Editing a minibinder against an OB domain-containing protein

The target is an OB domain-containing protein, possibly a single domain of it.

Target sequence: MKISELVPKQGNVELEEVEVTEKGEIREFSKFGKPGRVCNITVKDDTGSVQMTLWNEQIDEVKEGDKLKITDGWVGEWQGEKQLSTGRNGKFEVLK

The site is a face of beta strands and adjoining loops, rich in aromatic and basic side chains. The binder is a helical design of 81 residues.

Starting design: GEEEEEESEEDAEAEAEQILFRLYAYEPRLARALFRQFKGGNFRAFLRLIRRFARRNRMTRRMTRFLARMLIRDILEALAQ

Modelled complex:
């Protein structure tokens, strides 16, 4: 499927190849004394772009310019904007 | 699937988890208040805070139930350490 086809509350998202065009600032937070990190990235394909949320170790795996394959991803919504993520069951792979 | 556009349990849980992480990341004062109310046994206040947050974020009832369950689990784990 393509980025332009994504809708909120959609699971089983399959994106064959998207390019990371921007890696946002890493925000650190505390979960009742345990550390956490979040970073929003922008990914694109030939149909559009979407914000993708990375958590914790995922952040360290991704750089601007990387190509990602997303399997069983999830599209949510935050403050009126679509947010792609792996969710509970999904994954991404950095393509070489 | 079926023709009905229902939010699946897996979809609701996945979105609730993402929203919960955003609560921790972007609303640390609310997270602390939720912890304090639950720890103090003030469950009506705890639920009121959750419902207010859920309304701001346009969460479904199913999503809100998952968020509450995961939040309680996290609080209980923190109290047990």
């Amino acid at each position: 499927m393509k980025i332009s086809e994504l809708v909120p509350k959609q699971g089983n998202v399959e994106l064959e190849e998207v390019e990371v065009t921007e890696k946002g600032e890493i925000r650190e937070f505390s979960k009742f004394g345990k550390p956490g990190r979040v970073c929003n990235i922008t990914v694109k394909d030939d149909t559009g772009s979407v914000q993708m949320t990375l958590w914790n170790e995922q952040i360290d795996e991704v750089k601007e310019g990387d190509k990602l394959k997303i399997t069983d991803g999830w599209v949510g919504e935050w403050q009126g904007e679509k947010q792609l993520s792996t969710g509970r069951n999904g994954k991404f792979e950095v393509l070489k | 699937g079926e023709e009905e556009e229902e939010e699946s349990e897996e979809d609701a849980e996945a979105e609730a988890e993402q929203i919960l992480f955003r609560l921790y990341a972007y609303e640390p004062r609310l997270a602390r208040a939720l912890f304090r109310q639950f720890k103090g046994g003030n469950f009506r206040a705890f639920l009121r805070l959750i419902r207010r947050f859920a309304r701001r974020n346009r969460m479904t009832r199913r999503m809100t139930r998952f968020l509450a369950r995961m939040l309680i689990r996290d609080i209980l784990e923190a109290l047990a350490q």

At the start, binder helix 1 lies across target F29, W55, W74 and W78, while helices 2 and 4 meet the target loop bearing F32. All structures and outcomes here come from computation, and none is measured.

Trial 1 is A14->R in helix 1. For the binder carrying it, predicted association is favored over the starting design. Alanine touches only target W74. Arginine keeps that contact, forms a salt bridge with target D72 and hydrogen bonds to the target backbone at D72 and T86. These polar links may explain the gain, though the pose also shifts and binder R22 changes partners. The edit is kept.

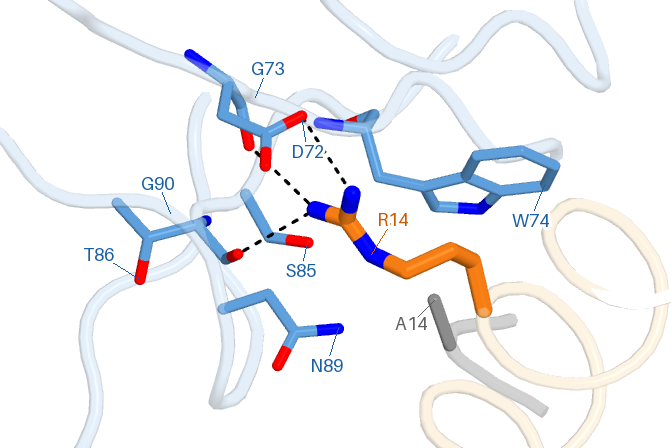
A14->R near target D72, W74 and T86, with the old side chain gray, the new one orange and target residues blue. Dashes in these pictures mark polar contacts in a single prediction; the discussion ignores those that don't recur across predictions.

Trial 2 pairs R22->W in helix 1 with A78->S in helix 4. Given both, the binder is expected to bind worse than the running best. Tryptophan spreads over target W55, G76, W78 and Q83 but gives up arginine's hydrogen bond to the target E77 backbone. Serine adds a bond to the target F32 backbone. Losses elsewhere may outweigh this: binder R14 leaves target W74, and binder D74 loses its salt bridge to target K31. Neither edit stays.

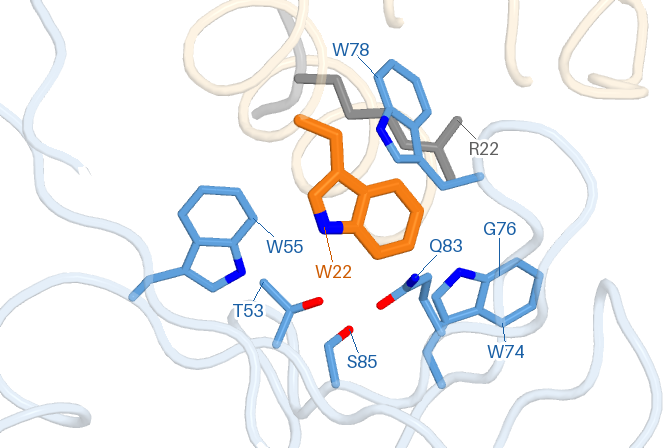
R22->W among target W55, G76, W78 and Q83.

Trial 3 combines R22->F with N57->Q in helix 3. This yields a binder predicted to grip more firmly than the running best. Phenylalanine gives up the bond to target E77 and settles against target T53, W55, W78 and Q83, a largely aromatic patch that plausibly suits a nonpolar ring. Glutamine reaches target W78, where asparagine had no lasting contact. The credit cannot be divided, and both carry forward.

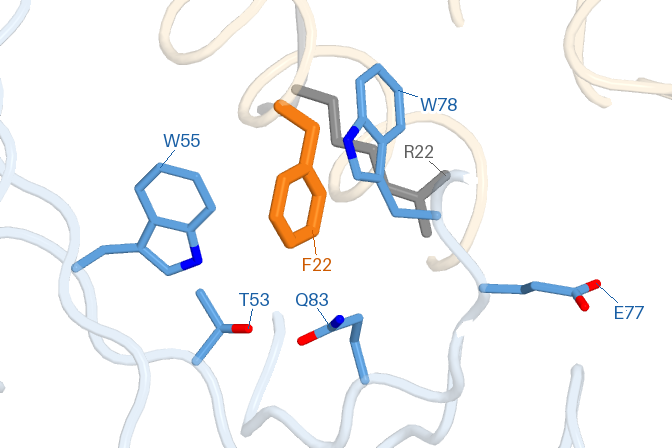
R22->F among target T53, W55, W78 and Q83.

Trial 4 is F53->Y in helix 3. Predicted binding stays level. Phenylalanine rests against target W78, whereas tyrosine only grazes it and finds no target partner for its hydroxyl. Hydrogen bonds around binder E15 and Q18 rearrange with no apparent net benefit. The binder keeps F53.

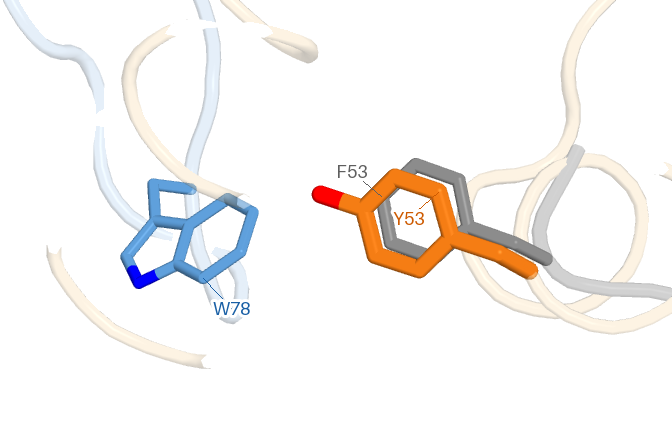
F53->Y beside target W78.

Trial 5 is Y24->F in helix 1. With it in place, modelled binding is weaker than for the running best. Either ring lies against target F29, K31 and F32, so the direct contacts do not explain the drop. The one visible loss is between binder A78 and target F32. Tyrosine stays.

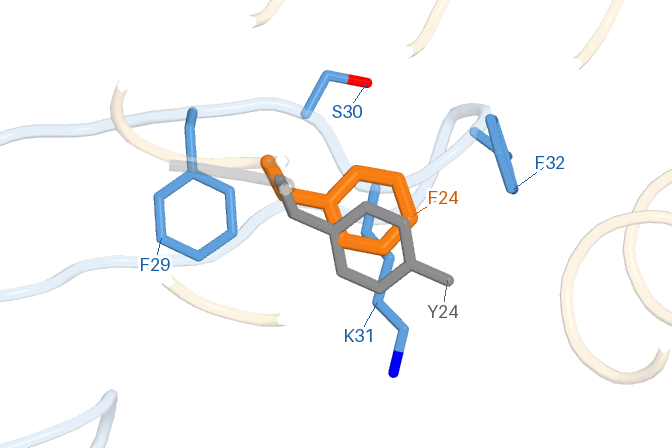
Y24->F beside target F29, K31 and F32.

Trial 6 makes F22->G and, in helix 4, L71->V. The model suggests that these leave affinity far lower than before. Glycine vacates the patch formed by target T53, W55 and Q83 and hardly reaches W78, while the shorter valine only brushes target F32. Hydrogen bonds from binder R14, E15 and A25 also go. Lost packing is the likely cause, and both edits are discarded.

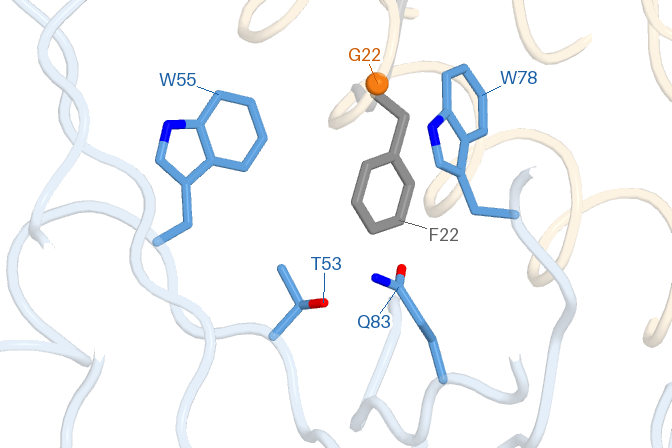
F22->G among target T53, W55, W78 and Q83.

Trial 7 makes E10->D and E17->V in helix 1. For this binder, computed association is disfavored relative to the running best. Binder E10 hydrogen bonds to target N89, and aspartate, a carbon shorter, holds no contact. Position 17 only skims target R88 either way, though valine removes a negative charge near it. Either change could be responsible, and neither is kept.

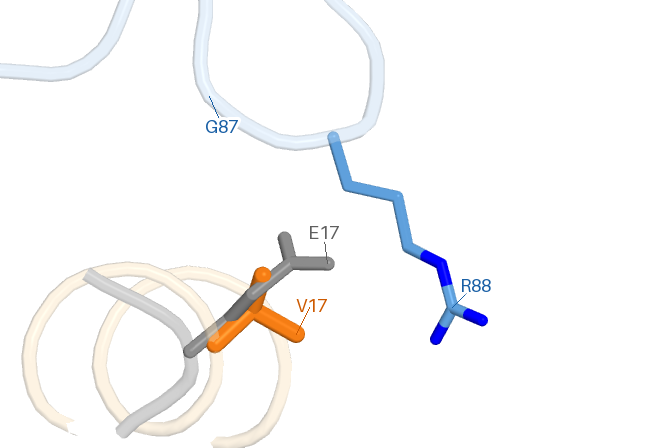
E17->V near target G87 and R88.

Trial 8 pairs I19->K in helix 1 with M63->F in helix 4. Given these, the binder is expected to bind about as well as before. Where isoleucine makes only glancing contact, lysine bonds to the target E77 backbone and leans on target W78. Phenylalanine loses most of methionine's contact with target K9. The effects may cancel, or both may be small. The running best is unchanged.

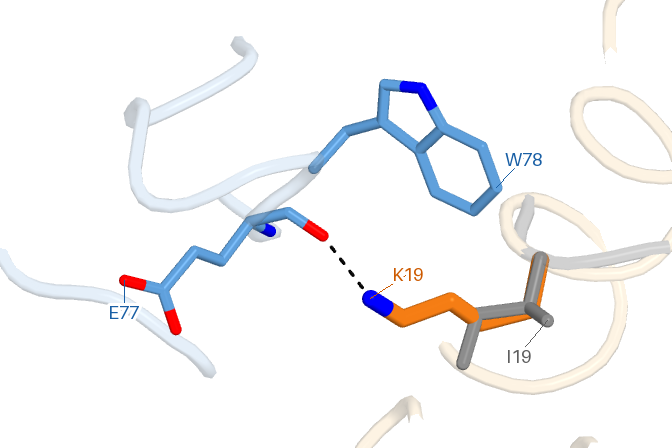
I19->K beside target E77 and W78.

Trial 9 makes R14->V and F21->L in helix 1. The resulting binder is predicted to hold the target more firmly than the running best. Valine gives up arginine's salt bridge and hydrogen bonds to sit against target W74 and R88, so those polar links appear dispensable here. Leucine takes over phenylalanine's contact with target W55, perhaps with an easier fit. Both edits are adopted.

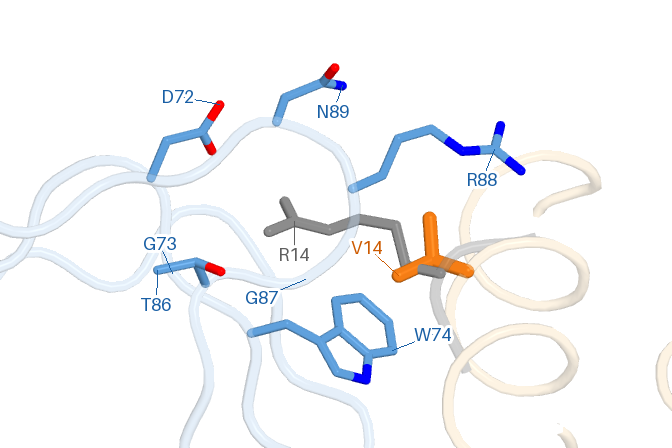
R14->V near target D72, W74, T86 and R88.

Trial 10 is E15->K in helix 1. Predicted binding drops sharply. Glutamate hydrogen bonds to target W74 and the target E77 backbone. Lysine still lies against W74, but its side chain cannot accept hydrogen bonds, and it brings a positive charge near target K9. The backbone bond from binder A25 to target R27 also disappears. The carboxylate seems important, and E15 stays.

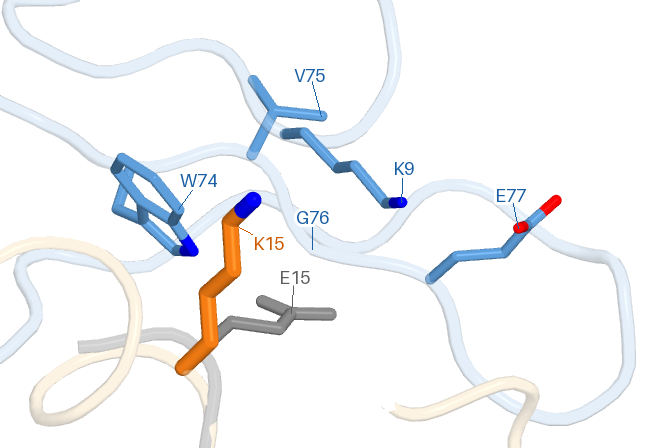
E15->K near target K9, W74 and E77.

Trial 11 is F22->P. With proline in place, computed binding is far weaker than for the running best. Contact with target W55 and W78 survives, but target T53 and Q83 are lost, as are the hydrogen bonds of binder E15. Proline covers less surface and lacks the amide hydrogen a helix uses, so it may also distort helix 1. The edit is dropped.

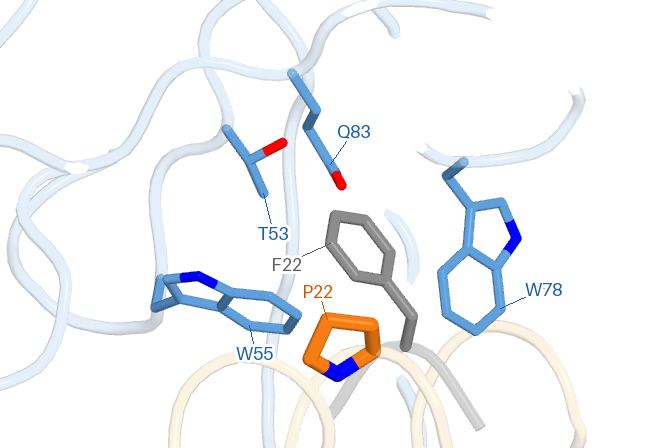
F22->P among target T53, W55, W78 and Q83.

Trial 12 combines F22->Q and A25->E in helix 1. The model puts affinity far below that of the running best. Of the ring's partners, polar glutamine retains only target W78. Glutamate gains a salt bridge with target R27 and touches V38, but forfeits alanine's backbone bond to R27 and its fit against target F29 and W55. Binder E15 again loses its hydrogen bonds. The new charge pair apparently cannot compensate, and neither edit stays.

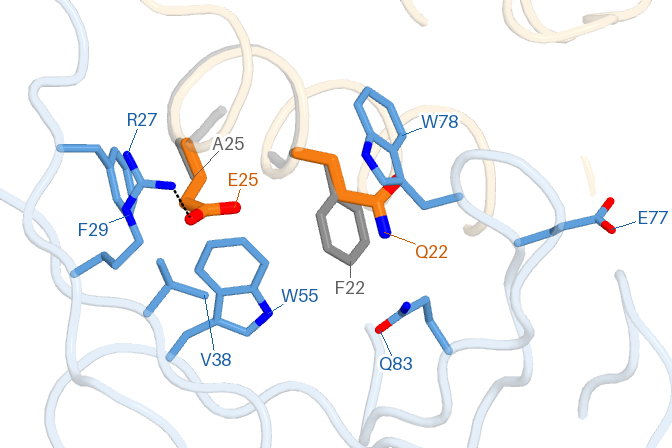
A25->E and F22->Q among target R27, F29, V38, W55 and W78.

Trial 13 is A25->W. For the binder carrying it, predicted association is strongly disfavored relative to the running best. Tryptophan touches target R27, F29 and V38, yet the backbone bond to R27 and the contact with target W55 vanish, along with the hydrogen bonds of binder E15. A bulky residue here probably keeps helix 1 from seating closely. Alanine is retained.

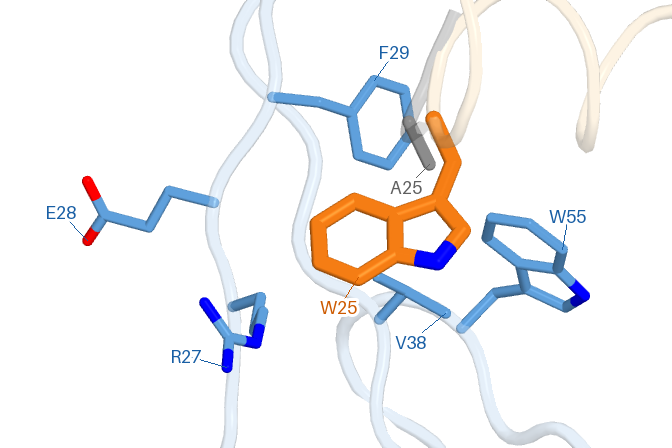
A25->W among target R27, F29, V38 and W55.

Trial 14 is I19->Q. Given this edit, the binder is expected to bind worse. Isoleucine only brushes target E77 and W78. Glutamine bonds to the target E77 backbone, while binder E15 loses its own bond to that residue, possibly a poor exchange. Lysine in trial 8 made its bond without that particular loss. Isoleucine stays.

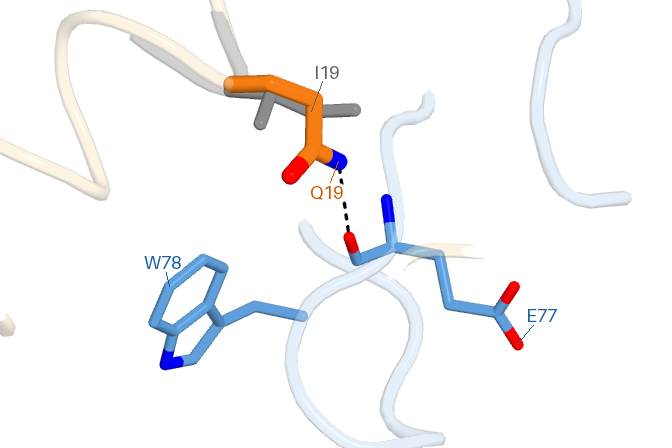
I19->Q beside target E77 and W78.

Trial 15 is M63->E in helix 4. It yields a binder modelled to grip more firmly than the running best. Methionine by now scarcely meets target K9, whereas glutamate lies along it and forms a salt bridge. Binder E15 also gains contact with that lysine. Complementary charge is the likely reason for the gain, and the edit carries forward.

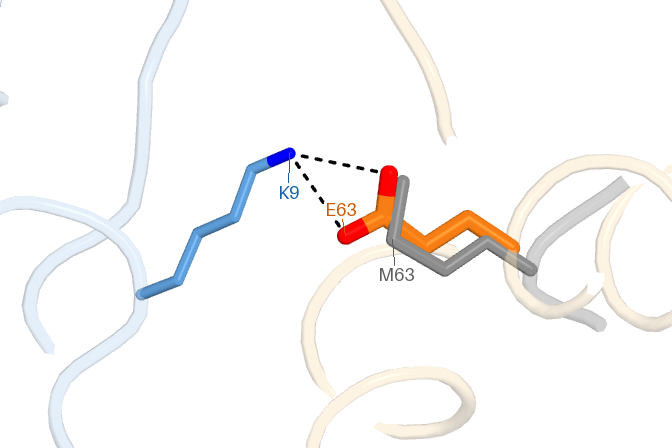
M63->E beside target K9.

Trial 16 makes E13->K in helix 1 and E27->D in the following loop. Computed binding drops. Lysine replaces a salt bridge to target R88 with a like charge close to it, and the shorter aspartate loses glutamate's contact with target W78. Repulsion and reduced reach could each contribute. Both glutamates stay.

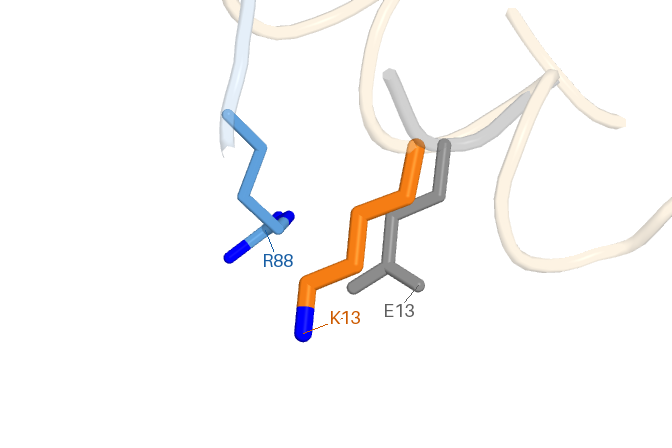
E13->K beside target R88.

Trial 17 pairs V14->R with E15->I. With both in place, predicted binding is much weaker than for the running best. Arginine touches target W74 without recovering its earlier polar links, and valine's contact with target R88 is gone. Isoleucine still meets target K9 and W74 but cannot make glutamate's hydrogen bonds. Trial 10 makes position 15 a likely cause, though the pair is not separated. Both edits are discarded.

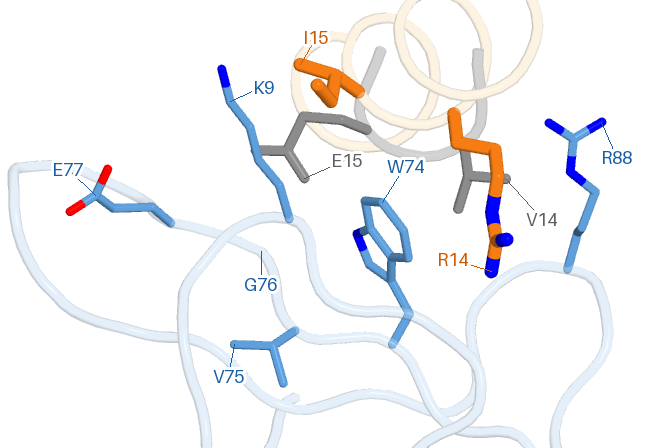
E15->I and V14->R near target K9, W74, E77 and R88.

Trial 18 is L21->F, restoring the starting residue. The model suggests that this leaves affinity lower than before. Both side chains rest on target W55, and the contacts offer no explanation. The reversal does isolate position 21, suggesting that leucine contributed to the gain in trial 9. Leucine stays.

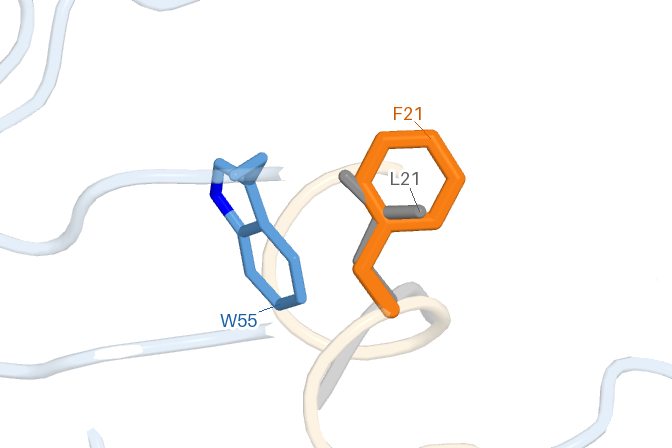
L21->F beside target W55.

Trial 19 combines V14->E with F35->L in helix 2. For this binder, predicted association is on par with the running best. Glutamate keeps valine's contacts with target W74 and R88, adds target G87 and bonds to the R88 backbone. Leucine, like phenylalanine, meets target F32, but binder L71 loses hold of that ring. Gain and loss may balance, and neither edit is adopted.

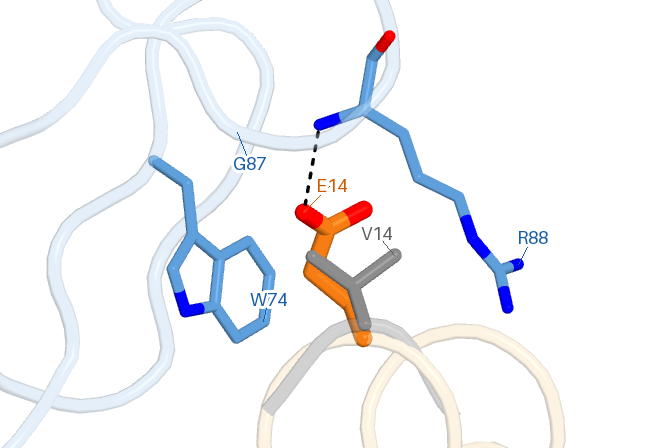
V14->E near target W74, G87 and R88.

The overall best is the design from trial 15, which differs from the start by A14->V, F21->L, R22->F, N57->Q and M63->E. It is predicted to bind far better than the starting design, and its interface is modelled with confidence.

Final design: GEEEEEESEEDAEVEAEQILLFLYAYEPRLARALFRQFKGGNFRAFLRLIRRFARRQRMTRRETRFLARMLIRDILEALAQ

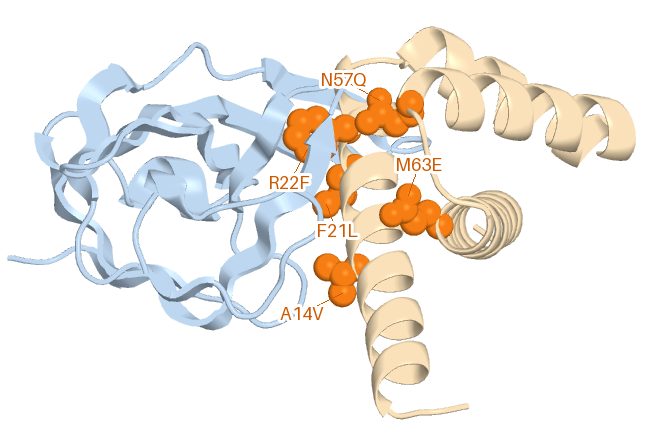
The final complex, with the target pale blue, the binder pale orange and side chains that differ from the start as orange spheres.

The predictions favor a binder whose helix 1 sits close against the target's aromatic face, with binder positions 15, 22 and 25 carrying much of the interface. Position 15 does best as glutamate, hydrogen bonding to target W74 and the E77 backbone. Position 22 favors phenylalanine among target T53, W55, W78 and Q83. Position 25 favors alanine, apparently small enough to let its backbone reach target R27. Leucine is preferred to phenylalanine at binder position 21, tyrosine to phenylalanine at 24, and isoleucine to glutamine at 19, while 14 seems more tolerant.

Around that core, the favored design pairs acids with the target's basic residues: binder E63 with target K9, binder E13 and E17 with target R88, and binder D74 with target K31. Only the first pairing is tested alone. Binder E27, F53 and Q57 flank target W78, and binder F35, L71, I75 and A78 surround target F32. The predictions argue against lysine at binder position 15, proline at 22 and bulk at 25. On the less direct evidence of paired edits, they also discourage lysine at 13, isoleucine at 15, glycine, glutamine or tryptophan at 22, and shortening the glutamates at 10 and 27.